The target was a bacterial YdhG-like domain-containing protein.

Target sequence: MTSPAHQAIIDKIDPQKRQEIQQLHDLITSIVPDWEQWETKGIMGWGRYSYQGSSKACSGEWFHIGLSANKTGLSVYIIPSDENGMLPEQAKDKLGVASIGKSCIRTKSITKLNLPELEKLLKQAKSIIDS

Starting antibody Fv, with the heavy and light chains each numbered sequentially: VH: QVQLQHSGGGLEQPGGSLRISCAASGFPYSYGDSSWVRQAPGKGLQWVSTIRASGGSTHYADSVRGRFTVSRDTSKNMVYLQMNSLRVEDTALYYCVKDQPPHDFWGQGTLVTVSS VL: DIQMTQSPATLSVSPGETVTLSCRASQSIDSYLAWYRHKAGQAPMILVSGFLFRASGAPARFSGSGYGTEFTLTITSLQSEDFAVYYCLQDDGNRFTFGQGTKVEVK

Predicted structure:
Amino acid sequence: MTSPAHQAIIDKIDPQKRQEIQQLHDLITSIVPDWEQWETKGIMGWGRYSYQGSSKACSGEWFHIGLSANKTGLSVYIIPSDENGMLPEQAKDKLGVASIGKSCIRTKSITKLNLPELEKLLKQAKSIIDS
Amino acid sequence: QVQLQHSGGGLEQPGGSLRISCAASGFPYSYGDSSWVRQAPGKGLQWVSTIRASGGSTHYADSVRGRFTVSRDTSKNMVYLQMNSLRVEDTALYYCVKDQPPHDFWGQGTLVTVSS
Amino acid sequence: DIQMTQSPATLSVSPGETVTLSCRASQSIDSYLAWYRHKAGQAPMILVSGFLFRASGAPARFSGSGYGTEFTLTITSLQSEDFAVYYCLQDDGNRFTFGQGTKVEVK
């Protein structure tokens, strides 16, 4: 199911990317159907957690999984970590043609991604949070 | 919530040793990379060292390599900086910094003074 | 190693003004460049994450942009707490590289 908040973002995405974004949205939602869908900073989020700084007014809420698009491509964010760190960077050489940060996977097109590996990471993220 | 509590610090003589530490609390911060950053009086921020969550590799600024050792105890959510062969120029406020998306999270710092 | 050069070194401005601070990398980097405000007696406060998103808790008047070697922080309508030192930070995963800082001071 696509929430109104996510649908509003999808409707504003460049039509040329919209089908690919919908495919990623469907994949993520199929893995975490019970996680809250919300939006922050123009990013479609699944799940919500709070954080608070100890000495600065640096606090807020963030998502466990995120999806966004811009002119140059698509971004998938996977925030949960295990004892070896954040999941995207651990799979750096396995995800196909993408720019891989610690928690972010960027690509120009989903046709360049190793989608089975991405699905594996998304399921790992679910397991970390739901356990 | 996420908290970074510094301990250690104080006054030491050149050539001496000191260990400073940082206790993290809260998920998922304890599994991210940890770094030490310092600021000497009247100077800018200077990176000191990093210990990676992935693989546990350690990295050091040239000015401290061979003298400082960063380590962690994941069971206690602690990060340590062992500072040996201290020099006057190591005098600084030392911050621990840990990854916590959407941004890094900083402790309040601990003062290390190296003086004869 | 990447070198980060900030300009200007010092900026004298009045409250309510809009300013743009610059950070240049010695070689092309992905958008892993964060911006911090550092006020004396406090820990540095992140303003813009390495993905160029404004950090949670950062006021809406801050925005970051850039790619490659050129990065900027824009502050609209300066407030009294914005008179401070600003640092750009490049995180390559293994090490941080800070710029030398830009001091924003009242005219």

All structures and binding effects described here were predicted by computation, and none was measured.

## Variant 1: heavy Tyr31 and Arg52

The starting design, serving as the first template, received heavy Tyr31→Arg in CDR-H1 and heavy Arg52→Ser in CDR-H2. The tyrosine had rested against target Asp82 and Glu83, and the arginine had formed a salt bridge with target Glu89. Predicted binding was greatly reduced, and the template was kept. The variant could not be placed reliably on the target, so no contacts were available to show which replacement did the harm.

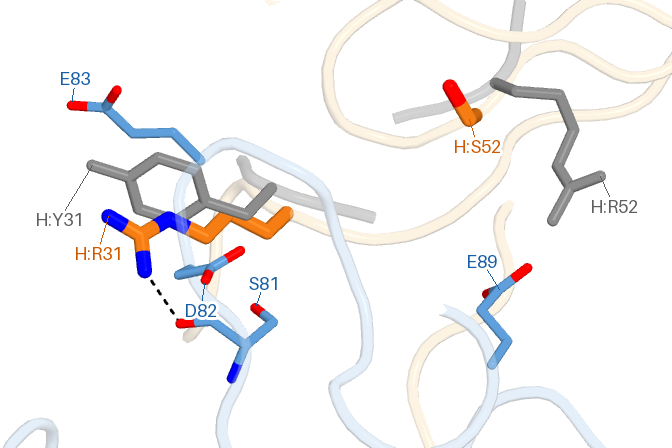
Heavy Tyr31→Arg and Arg52→Ser, with old side chains in gray, new ones in orange, and target Ser81, Asp82, Glu83 and Glu89 in blue. Each close-up shows one of several predicted models, with close polar atoms joined by dashes; the description keeps to bonds found in a majority of the models.

## Variant 2: heavy Asp99

Heavy Asp99→Thr removed a CDR-H3 carboxylate that had formed a salt bridge with target Lys102. This greatly improved predicted binding, and the variant became the template. Threonine only grazed target Met86 and Lys102, but its neighbors shifted: heavy Gln100 gained hydrogen bonds to target Ser81 and the Ile79 backbone, while heavy Pro101 left target Tyr49 and Ile79. Heavy Asp33 and light Asp91 already paired with the lysine, so another acid may have cost more to strip of water than it repaid.

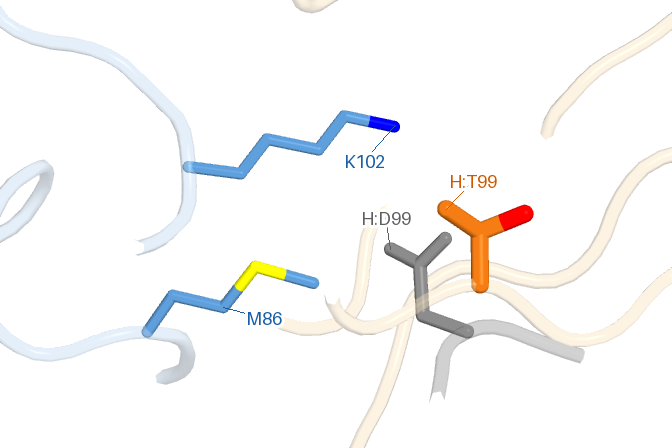
Heavy Asp99→Thr beside target Met86 and Lys102.

## Variant 3: light Tyr32

Light Tyr32→Leu changed a CDR-L1 residue that had no stable target contact in the new template. Predicted binding was essentially unchanged, and the replacement was not adopted. Leucine merely brushed target Gly101. The new hydrogen bonds of heavy Gln100 disappeared without evident cost, suggesting that they were not the main source of the preceding gain.

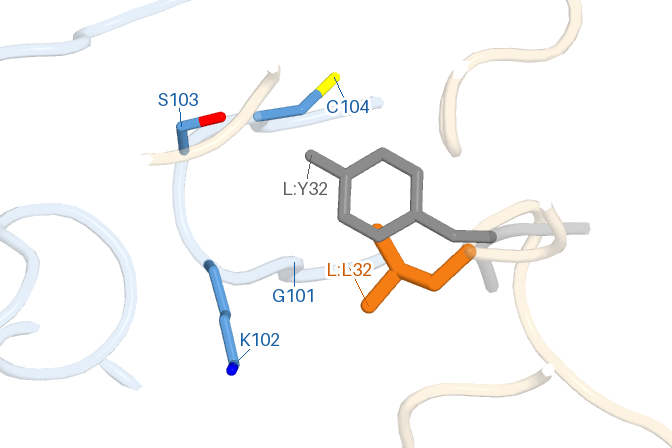
Light Tyr32→Leu with target Gly101, Lys102, Ser103 and Cys104.

## Variant 4: heavy Pro101 and light Phe53

Heavy Pro101→Ile in CDR-H3 was combined with light Phe53→Leu in CDR-L2. The proline had contacted target Met86 and Lys102, with a backbone hydrogen bond to target Ser103, and the phenylalanine had touched target Ile43. Predicted binding was sharply reduced, so the template stood. Both new side chains kept the old packing partners, but the Ser103 bond was lost, as were contacts of heavy Gln100. Proline restricts the backbone and may have held the loop in shape, although its effect was not isolated.

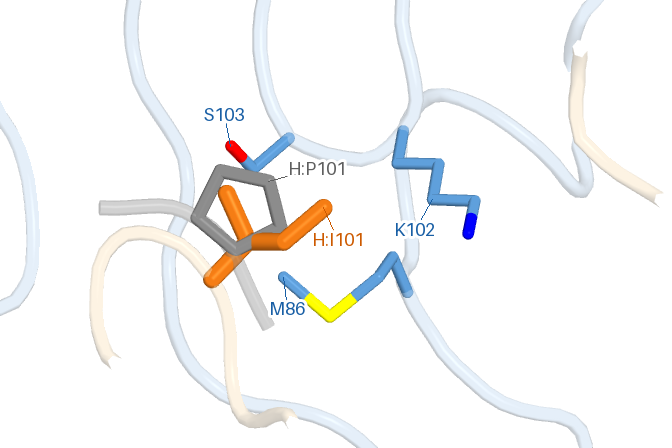
Heavy Pro101→Ile beside target Met86, Lys102 and Ser103.

## Variant 5: heavy Tyr31 and light Arg54

Heavy Tyr31→Ser was paired with light Arg54→Pro in CDR-L2. The tyrosine had lain along target Ser81, Asp82 and Glu83, and the arginine had sat near the like-charged target Lys41. The pair left predicted binding about the same and was not retained. Serine preserved a backbone hydrogen bond to target Ser81, proline packed against target Lys41, and heavy Arg52 lost its salt bridge. Either the lost contacts mattered little, or relief of charge repulsion offset them.

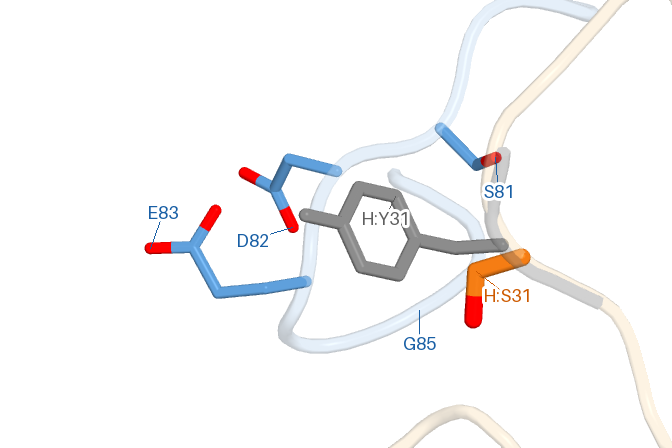
Heavy Tyr31→Ser with target Ser81, Asp82, Glu83 and Gly85.

## Variant 6: heavy Ala53 and Pro102

The replacements were heavy Ala53→Lys in CDR-H2 and heavy Pro102→Tyr in CDR-H3. The alanine had skimmed target Glu83 and Gly85, while the proline had nestled against target Trp62 and Ile79. A large reduction in predicted binding followed, and both were discarded. No dependable model of the complex emerged. Tyrosine may have been too bulky for the proline's hydrophobic site, but the lysine could also have been responsible.

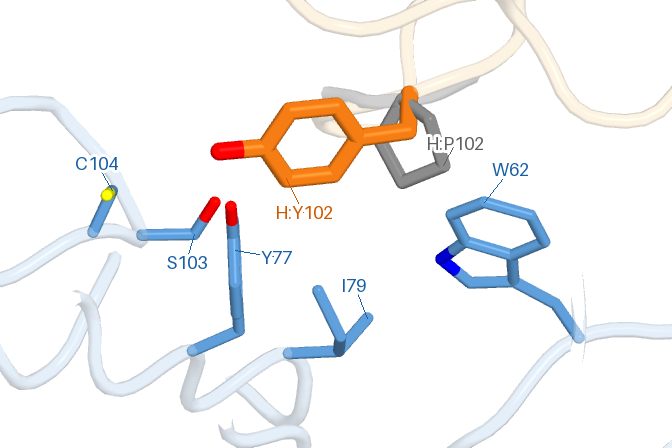
Heavy Pro102→Tyr with target Trp62, Tyr77 and Ile79.

## Variant 7: heavy His103

Heavy His103→Trp enlarged a CDR-H3 residue that had hydrogen-bonded to target Tyr49 and packed among target Tyr49, Tyr51 and Trp62. Predicted binding was greatly reduced, and histidine stayed. Tryptophan still touched target Tyr51 and Trp62 but no longer engaged Tyr49. This lone replacement suggested that the aromatic cluster favored a compact ring with a well-placed polar nitrogen over extra hydrophobic surface.

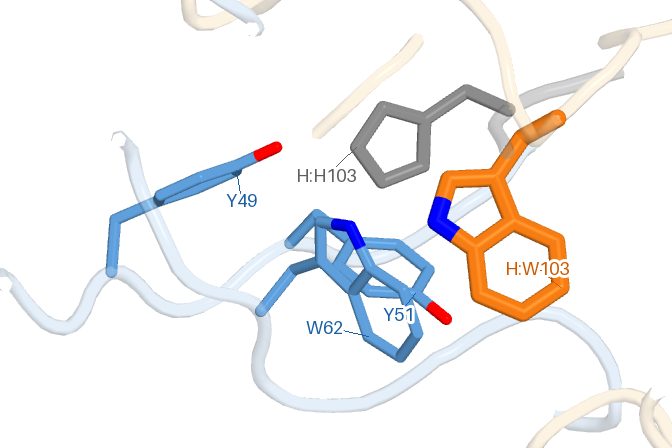
Heavy His103→Trp among target Tyr49, Tyr51 and Trp62.

## Variant 8: heavy Asp33 and light Phe53

Heavy Asp33→Arg in CDR-H1 accompanied light Phe53→Val. The aspartate had formed a salt bridge with target Lys102, and the phenylalanine had leaned on target Ile43. With predicted binding strongly reduced, the variant was set aside. Arginine made only marginal contact with target Lys102, and valine touched target Lys41 in place of Ile43. Reversing a charge beside the lysine was the likelier cause, though the two effects were not separated.

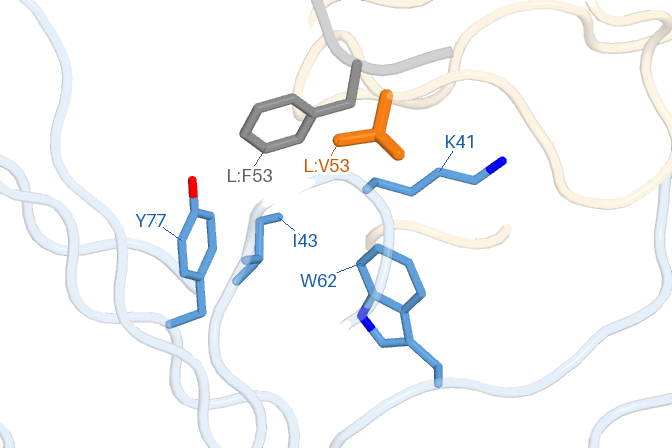
Light Phe53→Val with target Lys41, Ile43, Trp62 and Tyr77.

## Variant 9: heavy Pro101 and light Gly93

Heavy Pro101→Ile returned, now with light Gly93→Asn in CDR-L3. The proline had engaged target Met86, Lys102 and Ser103, whereas the glycine had scarcely reached target Glu89 and Lys102. Predicted binding was again greatly reduced, leaving the template in place. Isoleucine kept only the lysine contact, and asparagine found no lasting partner. Two poor results now shared the loss of this proline, which implicated it without proving the case.

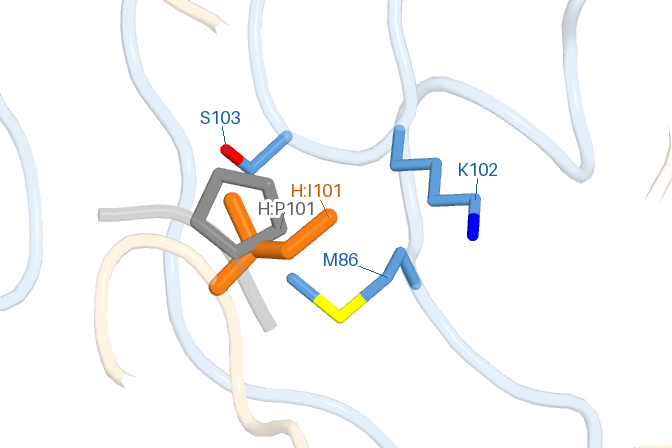
Heavy Pro101→Ile with target Met86, Lys102 and Ser103.

## Variant 10: light Ser31 and Leu33

Light Ser31→Asp and light Leu33→Pro altered two CDR-L1 residues, neither of which had consistently touched the target. Predicted binding improved, and both entered the template. The aspartate formed a salt bridge with target Arg106, packed against target Gly101 and hydrogen-bonded to the target Lys102 backbone. Nearby, light Asp30 gained a hydrogen bond to target Ser99, and light Tyr32 settled against target Arg106. The new charge pair offered the simplest explanation, although the proline, which made no stable contact, may have helped by shaping the loop.

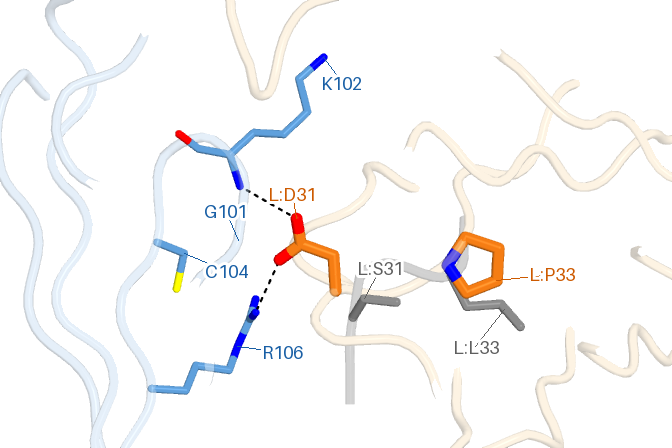
Light Ser31→Asp and Leu33→Pro with target Gly101, Lys102, Cys104 and Arg106.

## Variant 11: light Phe51 and Ser56

CDR-L2 received light Phe51→Trp and light Ser56→Asn. The phenylalanine had contacted target Tyr77, Ile79 and Ser103, and the serine had hydrogen-bonded to target Tyr51. There was no appreciable change in predicted binding, and neither was kept. Tryptophan added contact with target Trp62 and a hydrogen bond to the target Lys102 backbone, while asparagine bonded to target Lys41 and Tyr51. Losses elsewhere, including the contact of light Tyr32 with target Arg106, may have cancelled these additions.

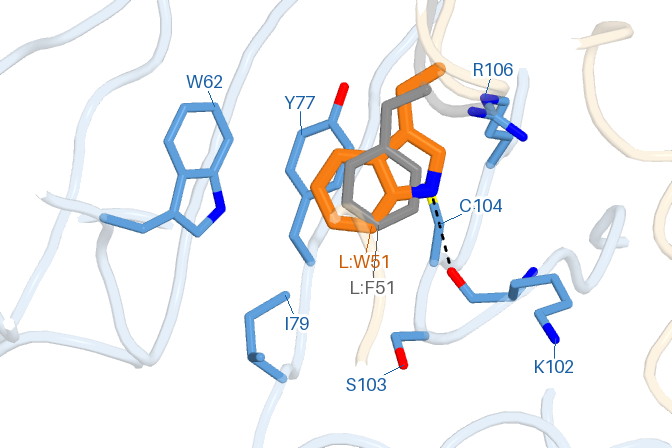
Light Phe51→Trp with target Trp62, Tyr77, Ile79, Lys102 and Ser103.

## Variant 12: heavy Ser54 and light Phe53

Heavy Ser54→Gly in CDR-H2 was made together with light Phe53→Ala. The serine had touched target Asn84, and the phenylalanine had spanned target Lys41, Ile43 and Tyr77. The pair improved predicted binding and was carried forward. Glycine lay loosely beside target Glu83 through Gly85, alanine retained only target Lys41, and light Phe51 now reached target Trp62. Trimming the side chain down to a methyl group may have let the neighboring ring settle, or glycine may have relaxed CDR-H2; the credit could not be divided.

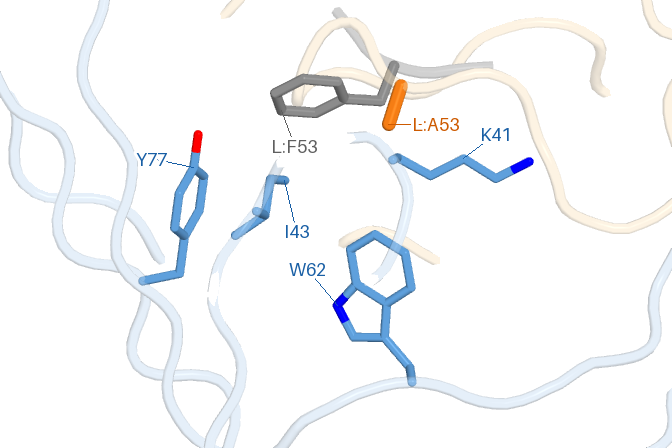
Light Phe53→Ala with target Lys41, Ile43, Trp62 and Tyr77.

## Variant 13: heavy His103 and light Asp91

Heavy His103→Asp was joined by light Asp91→Glu in CDR-L3. The histidine had bonded to target Tyr49 and packed against target Tyr51 and Trp62, while light Asp91 had formed a salt bridge with target Lys102. Predicted binding was severely reduced, and the template remained. Heavy Asp103 hydrogen-bonded to target Tyr51 but lost the aromatic packing, and the glutamate touched the lysine without a salt bridge. Either loss could have mattered, and conserving a charge had not conserved its pairing.

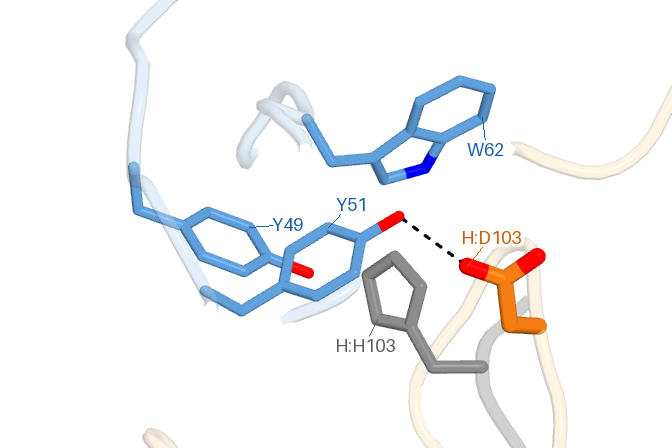
Heavy His103→Asp among target Tyr49, Tyr51 and Trp62.

## Variant 14: heavy Ser34

Heavy Ser34→Glu placed an acid at a CDR-H1 position with no persistent target contact. Predicted binding stayed effectively unchanged, and serine was retained. Glutamate also made no steady contact, so its charge presumably lay too far from the target to help.

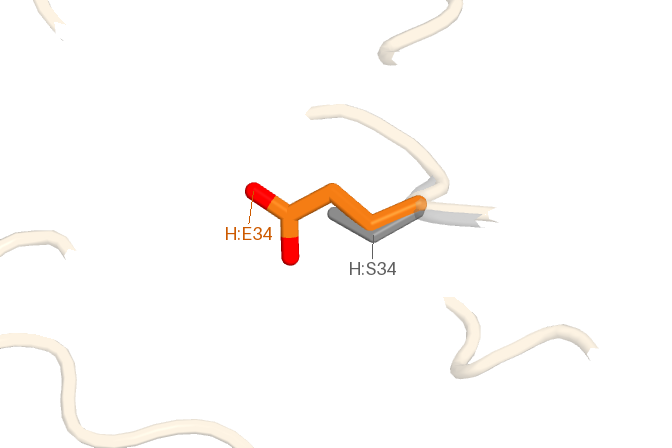
Heavy Ser34→Glu, with no target residue near enough to be drawn.

## Variant 15: heavy Arg52 and light Phe51

This variant carried heavy Arg52→Gly and light Phe51→His. The arginine had paired with target Glu89 while lying near target Lys102, and the phenylalanine had covered target Trp62, Tyr77 and Ile79. The combination greatly reduced predicted binding and was dropped. Glycine made no stable contact, and histidine moved to target Gly101 and Cys104. Since the salt bridge had vanished without net cost in variant 5, leaving the hydrophobic patch seemed the likelier cause, though glycine may also have loosened CDR-H2.

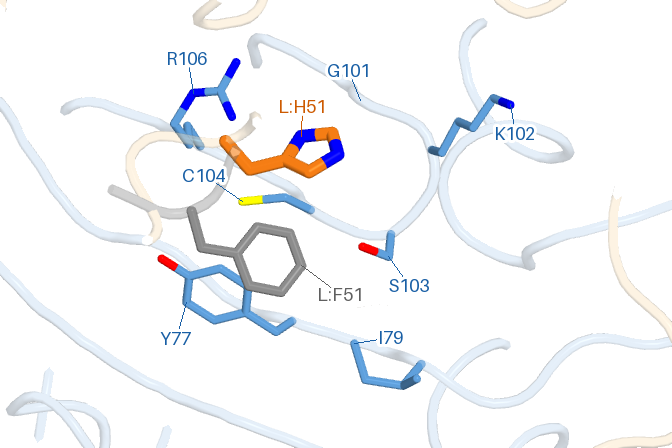
Light Phe51→His with target Tyr77, Ile79, Gly101 and Cys104.

## Variant 16: heavy Pro102 and light Arg54

Heavy Pro102→Leu was combined with light Arg54→Asn. The proline had rested on target Trp62, and the arginine had made a backbone hydrogen bond to target Lys41 despite their like charges. Predicted binding was much reduced, so neither was adopted. Leucine still touched the tryptophan, but asparagine lost the hydrogen bond, and heavy Pro101 lost its packing against target Lys102. A change in CDR-H3 shape was plausible, as was a contribution from the light-chain replacement.

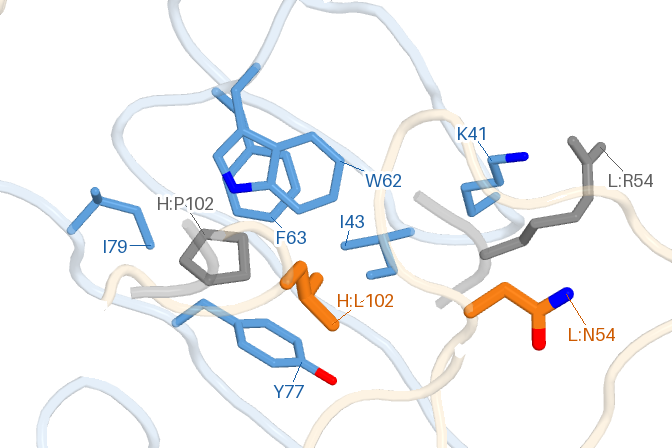
Heavy Pro102→Leu and light Arg54→Asn with target Lys41, Ile43, Trp62 and Ile79.

## The final design and the target's preferences

The best design was variant 12, whose predicted binding was greatly improved over the start and whose interface was modelled with confidence. It carried heavy Asp99→Thr and Ser54→Gly, with light Ser31→Asp, Leu33→Pro and Phe53→Ala.

Final sequence: VH: QVQLQHSGGGLEQPGGSLRISCAASGFPYSYGDSSWVRQAPGKGLQWVSTIRAGGGSTHYADSVRGRFTVSRDTSKNMVYLQMNSLRVEDTALYYCVKTQPPHDFWGQGTLVTVSS VL: DIQMTQSPATLSVSPGETVTLSCRASQSIDDYPAWYRHKAGQAPMILVSGFLARASGAPARFSGSGYGTEFTLTITSLQSEDFAVYYCLQDDGNRFTFGQGTKVEVK

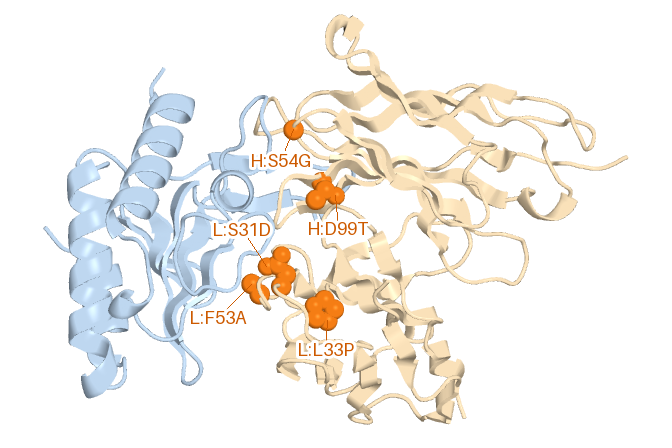
The whole final complex, with the target in pale blue, the binder in pale orange and side chains that differ from the start as orange spheres.

The predictions favored precisely placed acids facing the target's basic residues: heavy Asp33 and light Asp91 at target Lys102, and light Asp31 at target Arg106. More negative charge was not always better, since the largest gain came from a small, neutral threonine in place of the acid at heavy position 99.

Across target Tyr49, Tyr51, Trp62, Tyr77, Ile79 and Met86, they favored rigid prolines at heavy positions 101 and 102, a hydrogen-bonding histidine at heavy 103 and a large hydrophobic ring at light 51. Heavy Arg52, opposite target Glu89, also appeared worth keeping. Very small residues were favored together at heavy 54 and light 53.

The changes to avoid, by these predictions, were a bulkier or acidic residue at heavy 103, a positive charge at heavy 33, a longer acid at light 91, a small polar ring at light 51, and loss of heavy Arg52 or either CDR-H3 proline. Of these, only heavy His103→Trp was tested alone, so the other cautions remained inferences from paired replacements.